Designing an antibody against the acyl carrier protein AcpXL

The target was AcpXL from Alphaproteobacteria, with this sequence: MENIEEKVLELVRKQTGIDPKQITPNRKFEDLNLDSVAIVELVFSLEETFDISIPFEGLDESEIKKHFYNVSSLADHIKDLLQKNA

The starting antibody Fv, numbered sequentially along each chain, was: VH: QVQLVESGGGLVKPGGSLRLSCAASGFTIKGFMASWVRQAPGKGLEWVGRIFSKAYYYTTDYAAPVKGRFTFSRDDSKNTLYLQMSSLKTEDTALYYCTTGDVSKKKSRGRLEYWGQGTLVTVSS VL: DIQMTQSPSSLSASVGDRVTITCRASQSIDNKLNWYQQKPGKAPKFLIYAADNLGGGVPSRFRGSGSGTDFTLTISSLQPEDFATYYCQQFDSSPWTFGQGTKVEIK

This is the structural model for those sequences.
């Protein structure tokens, strides 16, 4: 199985169109000017790639920012979701 | 039987407006992303955009030629999708299809499995 | 935007022929390519998901292959109902784009 963080990094680089050098595991998403379509597309791509459901509806802004802070935090969230289904 | 039926097409002058509807039956549209695709007479297929489900806050994504002029919406309680068109141009003349993915399988974001038969929009002086 | 170029634009073939249609993407799209069939006056019909996965109810004579930038739709033995226009479509990135179509006509 591919490294989860590496796969998330790949998808973020693809969905944003930002220079891949600007996207690292610790780079804050808020510093990348991601719009809502890019974020939703990323979530949809992650759900398809990992065959999981990423709860998005009903989250307030602070919960979304926690999980979508950077690639590392998003990868940790995906790891947690995968473990719940094990 | 899964079915999508578009309606609301017609003849309209440049600068005009028109509202298309897409009624779904045989499944519940609520959980699914949907797309609009158009086909000018004698031409190929052109993606117009998409509307995500409630789980993704009904987020919309538009092709550049229609952005700012077309608005997608949906009423999940009526199992219906909508396309509001404004500032119509002659190049918007096309048969407009609504389409959605595989309603019986796990999510596939790129799949356009079910199609309506289309509704014709003609924009002419 | 990712441009999708189909080849040939049209072809003539007889029932029983092996038909090959190609689709080229302007950049790598991994396997994120679908194929559709459209008969005159009808809506497109979904054929193949993600390069090589047949849609439900699609005859096994249809086969998709390829990855990256080069993709192929093959009909192993053309049937009378297969005379139609075929489209590829990438779903790798927005905007989703279609090839210009390949018309398969009876010889």
């Amino acid at each position: 199985m591919e490294n989860i963080e590496e796969k998330v990094l790949e998808l973020v680089r693809k969905q944003t169109g930002i220079d891949p050098k600007q996207i690292t595991p610790n780079r804050k998403f808020e510093d990348l000017n991601l719009d809502s379509v890019a974020i939703v597309e990323l979530v949809f791509s992650l759900e398809e790639t990992f065959d999981i459901s990423i709860p998005f509806e009903g989250l307030d802004e602070s919960e979304i920012k926690k999980h979508f802070y950077n690639v590392s935090s998003l990868a940790d969230h995906i790891k947690d979701l995968l473990q719940k289904n094990a | 039987q899964v079915q999508l039926v578009e309606s609301g097409g017609g003849l309209v002058k440049p600068g005009g407006s028109l509202r298309l509807s897409c009624a779904a039956s045989g499944f519940t549209i609520k959980g699914f992303m949907a797309s609009w695709v158009r086909q000018a007479p004698g031409k190929g297929l052109e993606w117009v955009g998409r509307i995500f489900s409630k789980a993704y806050y009904y987020t919309t994504d538009y092709a550049a030629p229609v952005k700012g002029r077309f608005t997608f919406s949906r009423d999940d309680s009526k199992n219906t999708l909508y396309l509001q068109m404004s500032s119509l141009k002659t190049e918007d003349t096309a048969l407009y299809y609504c389409t959605t993915g595989d309603v019986s399988k796990k999510k596939s974001r790129g799949r356009l499995e079910y199609w309506g038969q289309g509704t014709l929009v003609t924009v002419s002086s | 935007d990712i441009q999708m170029t189909q080849s040939p634009s049209s072809l003539s073939a007889s029932v029983g022929d092996r038909v090959t249609i190609t689709c080229r993407a302007s950049q790598s799209i991994d396997n994120k390519l679908n194929w559709y069939q459209q008969k005159p006056g009808k809506a497109p019909k979904f054929l193949i998901y993600a390069a090589d996965n047949l849609g439900g109810g699609v005859p096994s004579r249809f086969r998709g292959s390829g990855s990256g930038t080069d993709f192929t739709l093959t009909i192993s033995s053309l049937q009378p109902e297969d005379f139609a226009t075929y489209y590829c479509q990438q779903f790798d990135s927005s905007p989703w784009t279609f090839g210009q179509g390949t018309k398969v006509e009876i010889k």

All structures and effects described here came from computation, and none was measured in an experiment.

The first variant, VH A55K in CDR-H2, ranked higher than the starting design. Alanine had only grazed the target's Phe56 and Glu57. Lysine packed against both, formed a salt bridge with target Glu47, and hydrogen bonded to Ser53 and the backbone of Ile54. A long, positively charged side chain probably suited this acidic spot, where it could reach a helix and the following loop at once. This variant became the working design.

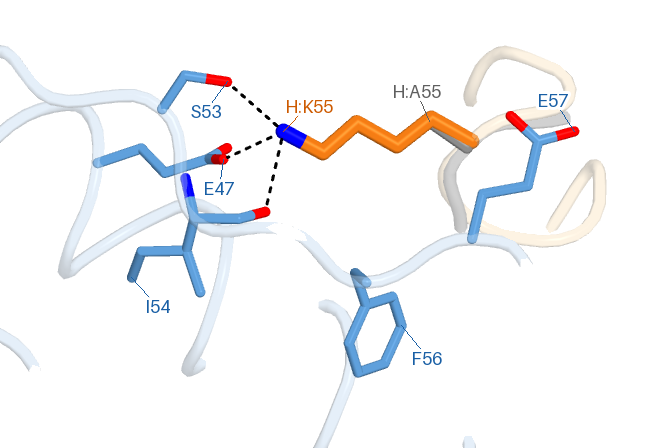
VH A55K is shown with the old side chain in gray, the new one in orange, and target Glu47, Ser53, Ile54, Phe56 and Glu57 in blue. In every panel, a dashed line is a polar contact in that particular model; the discussion ignores those that don't recur across predictions.

VH K55A+Y57F ranked about level with the working design and was not kept. Returning to alanine removed the lysine's polar contacts. Phenylalanine lost the tyrosine's hydrogen bond to the backbone of target Phe56, but packed on both Phe56 and Ile64. The pose also shifted, and new packing may have offset the losses, so the lysine was not essential in every setting.

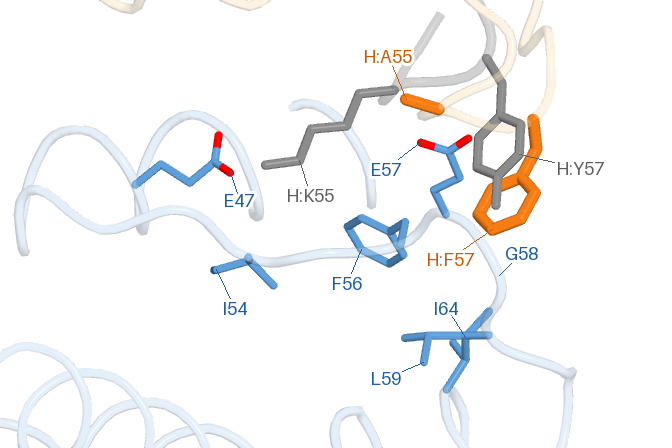
VH K55A+Y57F is shown near target Glu47, Phe56, Glu57 and Ile64.

VH Y57N alone also left the ranking essentially unchanged. Asparagine gave up the tyrosine's packing and hydrogen bond at target Phe56, while VH Lys55 gained a backbone hydrogen bond to target Glu57 and VH Tyr56 packed on target Phe44. The ring at position 57 seemed dispensable, perhaps because its neighbors compensated. Tyrosine stayed.

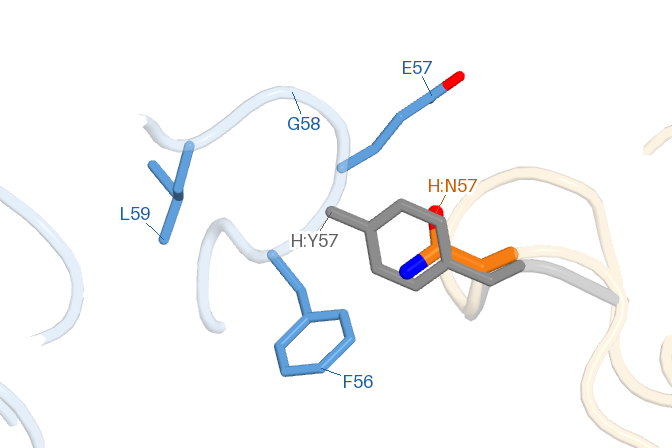
VH Y57N is shown beside target Phe56, Glu57, Gly58 and Leu59.

In CDR-L1, VL S28N was computed to be neutral and was set aside. Both small polar residues made only glancing contact with target Lys14, so the side chain probably had little to contribute.

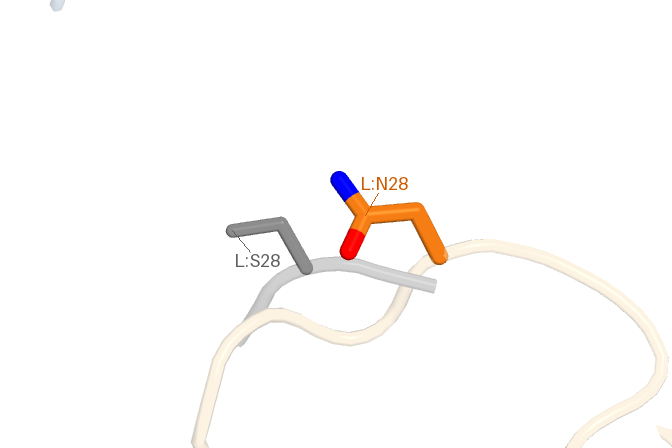
VL S28N is shown, with no target residue near enough to be drawn.

The pair VH R50K + VL G55Q was computed to be favorable. In CDR-H2, lysine preserved the arginine's salt bridge with target Glu41, while VL position 55 in CDR-L2 had no lasting contact before or after. Nearby, VH Phe52, Tyr56 and Asp61 gained packing on target Glu41, Phe44 and Val37, respectively. The slimmer lysine may have let these residues settle closer, but neither replacement was tested alone. Both entered the working design.

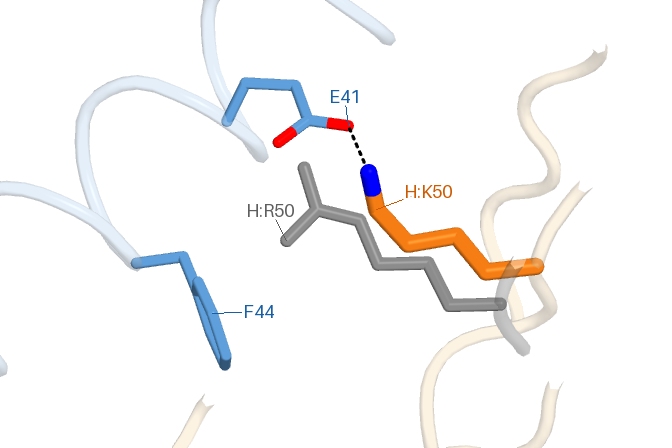
VH R50K is shown with target Glu41 and Phe44.

VH K55R+R109L ranked far lower and was discarded. Arginine at position 55 kept the salt bridge with target Glu47 but lost the hydrogen bond to Ser53. The larger change was in CDR-H3, where VH Arg109 had formed salt bridges with target Glu48 and Asp51 and hydrogen bonds to the backbone of Glu47 and Ile52. Leucine retained only packing on target Phe44. Placing a hydrocarbon where a cation had served an acidic cluster was a likely cause, although the two effects could not be separated.

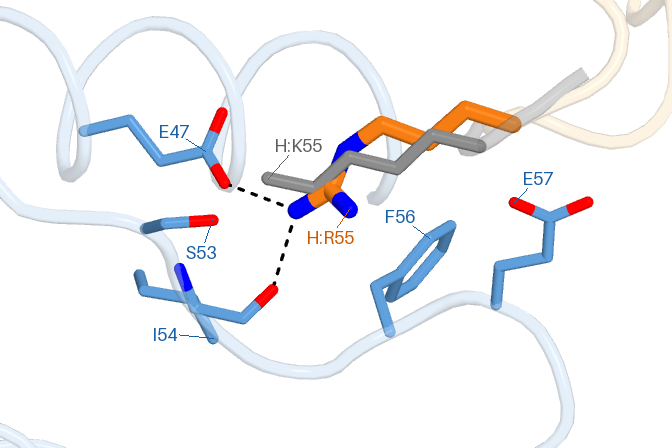
VH K55R is shown among target Glu47, Ser53, Ile54, Phe56 and Glu57.

VH F32Y+K106P was computed to be unfavorable, and the working design stood. Position 32 in CDR-H1 made no persistent contact with either ring. In CDR-H3, lysine had packed on target Asp51, which proline scarcely reached. VH Arg109 also traded its salt bridge with target Asp51 for one with Glu47 and lost a backbone hydrogen bond. This rearrangement may have been costly, but it could not be assigned to either replacement.

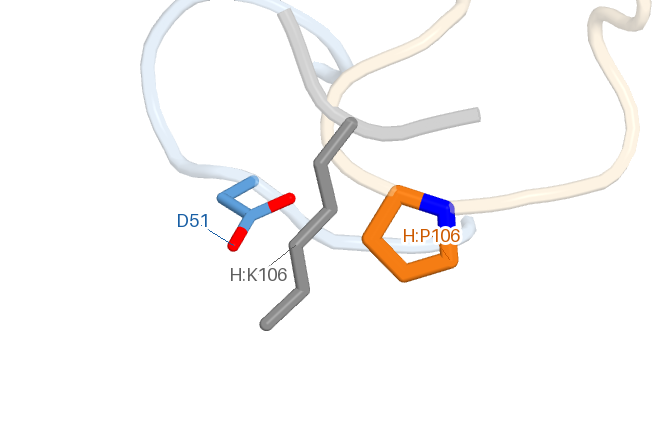
VH K106P is shown next to target Asp51.

With VH Y56I + VL F91Q, the design ranked much lower and was dropped. VH Tyr56 had packed on target Val40, Phe44 and Glu47 and hydrogen bonded to Glu47, while VL Phe91 in CDR-L3 had packed on target Glu48. The variant could not be placed on the target with confidence, so its contacts were unknown. Losing two broad aromatic surfaces plausibly undermined the fit, though one loss might have been enough.

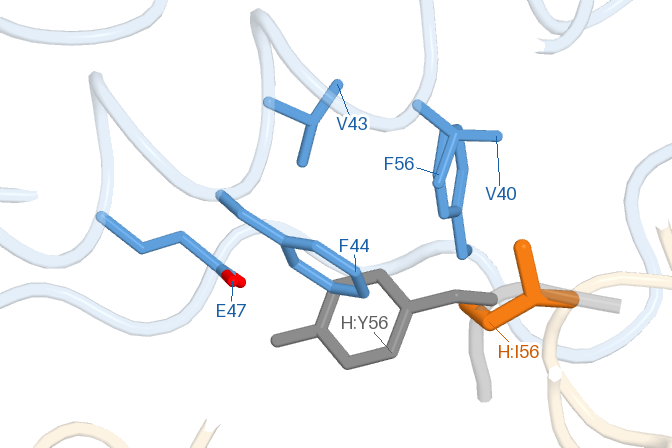
VH Y56I is shown with target Val40, Val43, Phe44, Glu47 and Phe56.

VL D92Y, in CDR-L3, ranked lower and was not adopted. Aspartate had formed a salt bridge with target Lys14. Tyrosine still packed on that lysine and hydrogen bonded to target Glu10, but could not pair with the positive charge. VL Lys32 also lost its hydrogen bonds to target Ser45 and Thr49, suggesting that the bulky ring disturbed neighboring contacts as well.

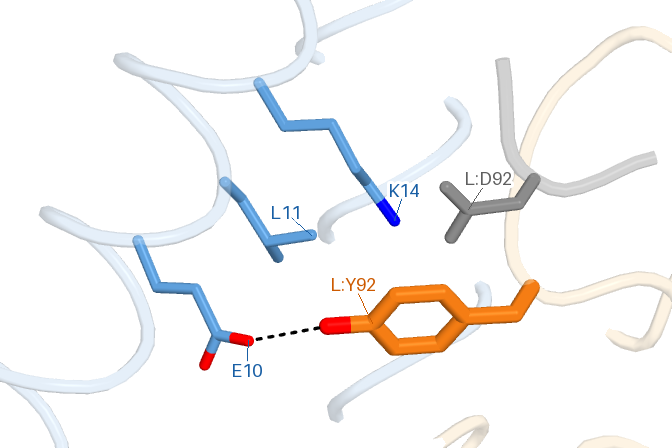
VL D92Y is shown near target Glu10, Leu11 and Lys14.

VL K32I+D92E was likewise computed to be unfavorable and was left behind. Glutamate kept the salt bridge with target Lys14 and added packing on Leu11. In CDR-L1, isoleucine packed on target Glu48 but could not replace the lysine's hydrogen bonds to Ser45 and Thr49. Those lost bonds were a reasonable explanation, although a cost from the longer acid was not excluded.

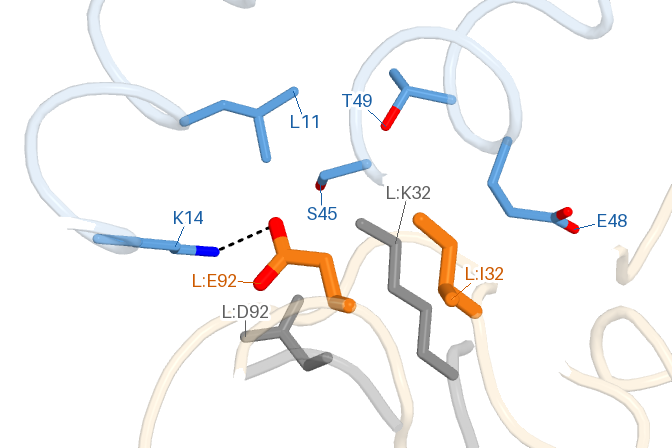
VL K32I+D92E is shown with target Leu11, Lys14, Ser45, Glu48 and Thr49.

VH K106P+L112K, both in CDR-H3, ranked higher and became the working design. This time proline packed on target Asp51, as lysine had, while position 112 made no sustained contact with either side chain. VH Ser108 gained a backbone hydrogen bond to target Asp51 and VH Arg111 a salt bridge with target Glu48, while VH Arg109 lost contacts. The benefit probably came from a reorganized loop. Since the same proline had appeared in a lower-ranking variant, it could not be called favorable by itself.

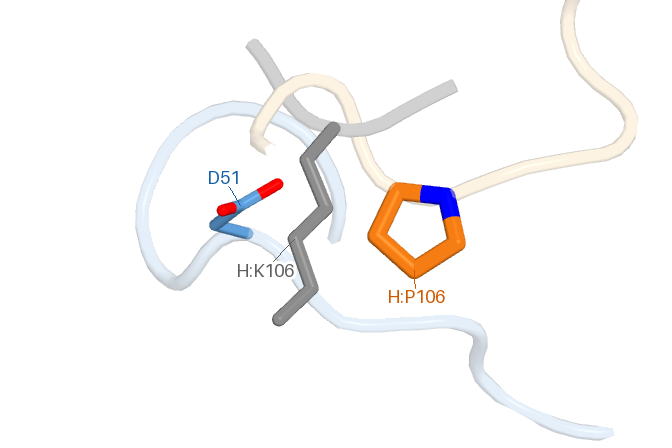
VH K106P is shown by target Asp51, with the old binder laid onto the new pose.

A large drop in rank followed VH R111K + VL K32S, and neither was kept. Despite having the same charge, lysine at VH position 111 did not maintain the arginine's salt bridge with target Glu48. Serine at VL position 32 lost the packing on target Thr49 and the hydrogen bonds to Ser45 and Thr49. CDR-H3 contacts with target Asp51 were lost too. Both positions may have needed reach, but their separate shares remained unknown.

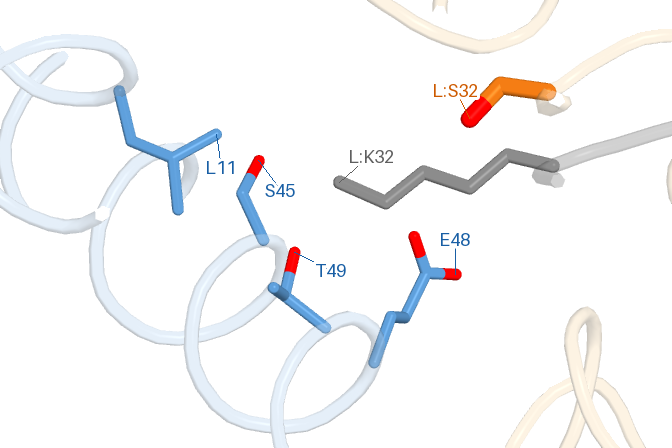
VL K32S is shown with target Leu11, Ser45, Glu48 and Thr49.

VH F52Q, in CDR-H2, was computed to be unfavorable, so phenylalanine remained. Its ring had packed on target Val40 and Phe44, whereas glutamine only brushed Phe44. VH Lys55 and Thr59 also lost contacts. A flexible polar amide was probably a poor cover for this hydrophobic patch on the helix.

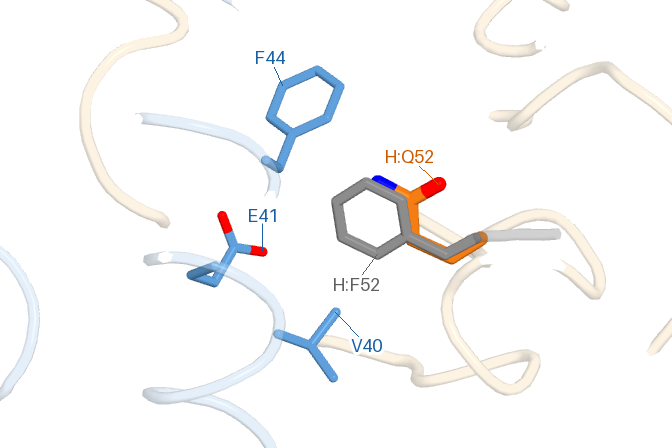
VH F52Q is shown facing target Val40, Glu41 and Phe44.

VL D52S made no appreciable difference to the ranking and was not retained. Neither residue at this CDR-L2 position engaged the target consistently, which probably explained why removing a negative charge mattered so little.

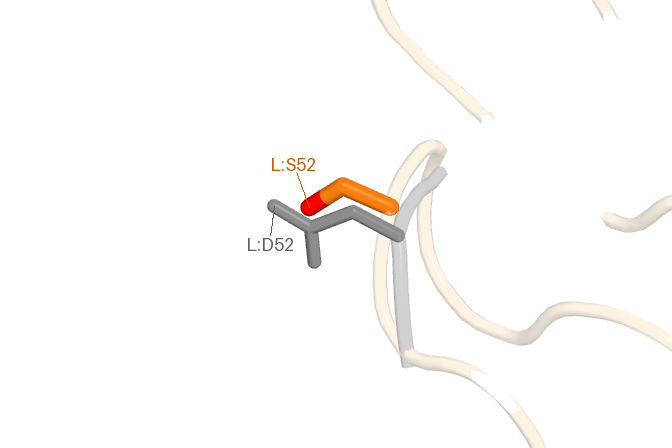
VL D52S is shown, with no target residue within drawing range.

VH F52I+S108N ranked below the working design and was rejected. Isoleucine packed on target Phe44 but no longer on Val40. In CDR-H3, asparagine lost the hydrogen bonds that serine had made to target Asp51. New contacts from VH Arg109 evidently did not compensate. Hydrophobic character alone may have been insufficient at position 52, though the second replacement clouded that inference.

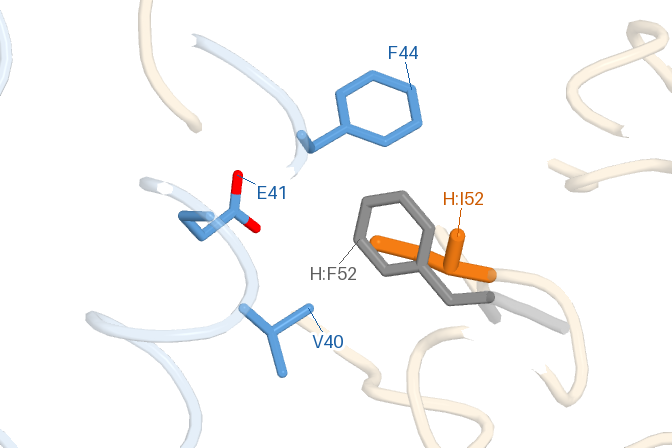
VH F52I is shown opposite target Val40, Glu41 and Phe44.

The computed effect of VH K30T was neutral, and lysine stayed. This CDR-H1 position had no regular contact before or after, so its charge apparently counted for little, even against an acidic target.

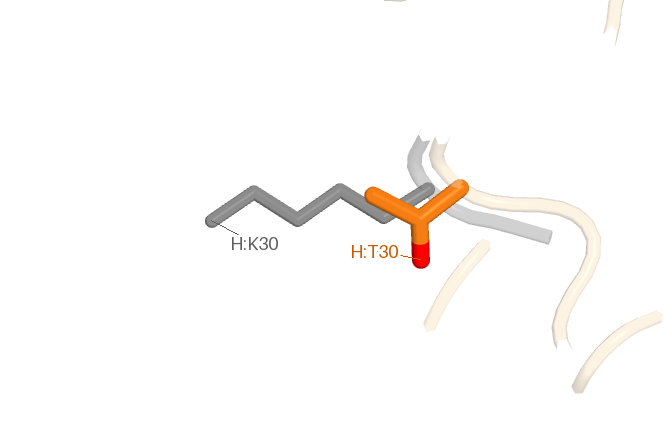
VH K30T is shown, with no target residue close enough to appear.

VH F52S was computed to be strongly unfavorable and was not carried forward. Serine lost the packing on both target Val40 and Phe44, and a new contact between VH Met33 and target Phe44 did not make up for it. Together with the glutamine and isoleucine variants, this suggested that position 52 needed a large nonpolar surface spanning both target residues.

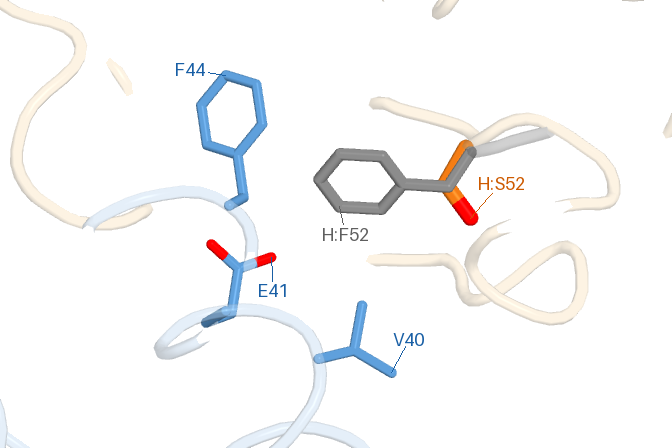
VH F52S is shown with target Val40, Glu41 and Phe44.

VH Y57F + VL D30E ranked about the same as the working design, which was left unchanged. Phenylalanine kept the packing on target Phe56 without the backbone hydrogen bond. In CDR-L1, glutamate kept the salt bridge with target Lys7, no longer sat close to the like charge of Glu10, and hydrogen bonded to Thr49. Small gains and losses may have canceled.

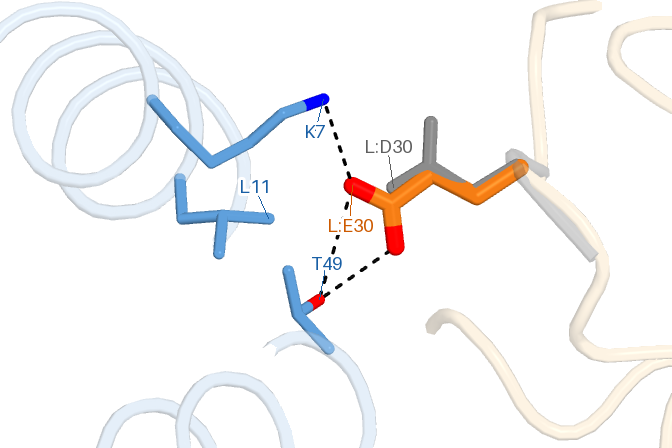
VL D30E is shown near target Lys7, Leu11 and Thr49.

The best design overall therefore carried VH R50K+A55K+K106P+L112K and VL G55Q. It ranked far higher than the starting design, and its interface was predicted with moderate confidence.

Its sequence was: VH: QVQLVESGGGLVKPGGSLRLSCAASGFTIKGFMASWVRQAPGKGLEWVGKIFSKKYYYTTDYAAPVKGRFTFSRDDSKNTLYLQMSSLKTEDTALYYCTTGDVSKPKSRGRKEYWGQGTLVTVSS VL: DIQMTQSPSSLSASVGDRVTITCRASQSIDNKLNWYQQKPGKAPKFLIYAADNLQGGVPSRFRGSGSGTDFTLTISSLQPEDFATYYCQQFDSSPWTFGQGTKVEIK

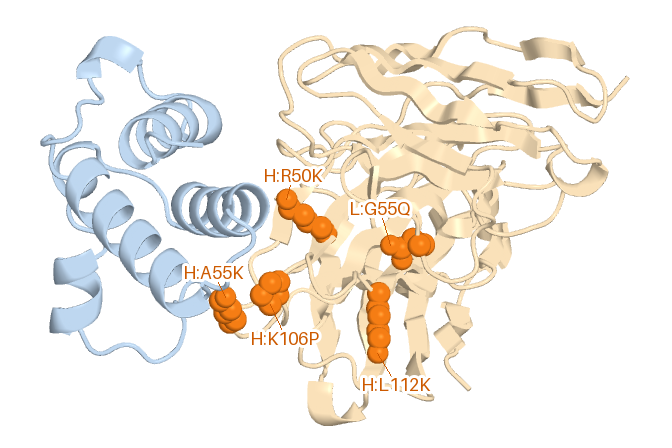
The whole final complex is shown with the target in pale blue, the antibody in pale orange, and side chains that differ from the start as orange spheres.

The predictions favored a binder that covered the target's Val40 and Phe44 with aromatic rings. VH Phe52 had the clearest support, with VH Tyr56 beside it and VH Val103 and VL Trp96 adding packing on Phe44. Around this patch, they favored long cationic side chains facing the target's acids: VH Lys50 at Glu41, VH Lys55 at Glu47 and the adjoining loop, VH Lys54 at Glu57, and VH Arg111 at Glu48. Target Asp51 was held by VH Pro106, Lys107 and Ser108 through packing and hydrogen bonds. On the light chain, the favored arrangement had a long hydrogen bond donor, VL Lys32, at target Ser45 and Thr49, and an acid, VL Asp92, at target Lys14.

The predictions argued against small or polar residues at VH position 52 and against tyrosine in place of VL Asp92. With less certainty, because the replacements came in pairs, they disfavored removing the rings of VH Tyr56 and VL Phe91, shortening VL Lys32, or replacing the CDR-H3 arginines while these were engaged with the target's acids. VH positions 30 and 57 and VL positions 28 and 52 tolerated the changes tried but offered no computed gain.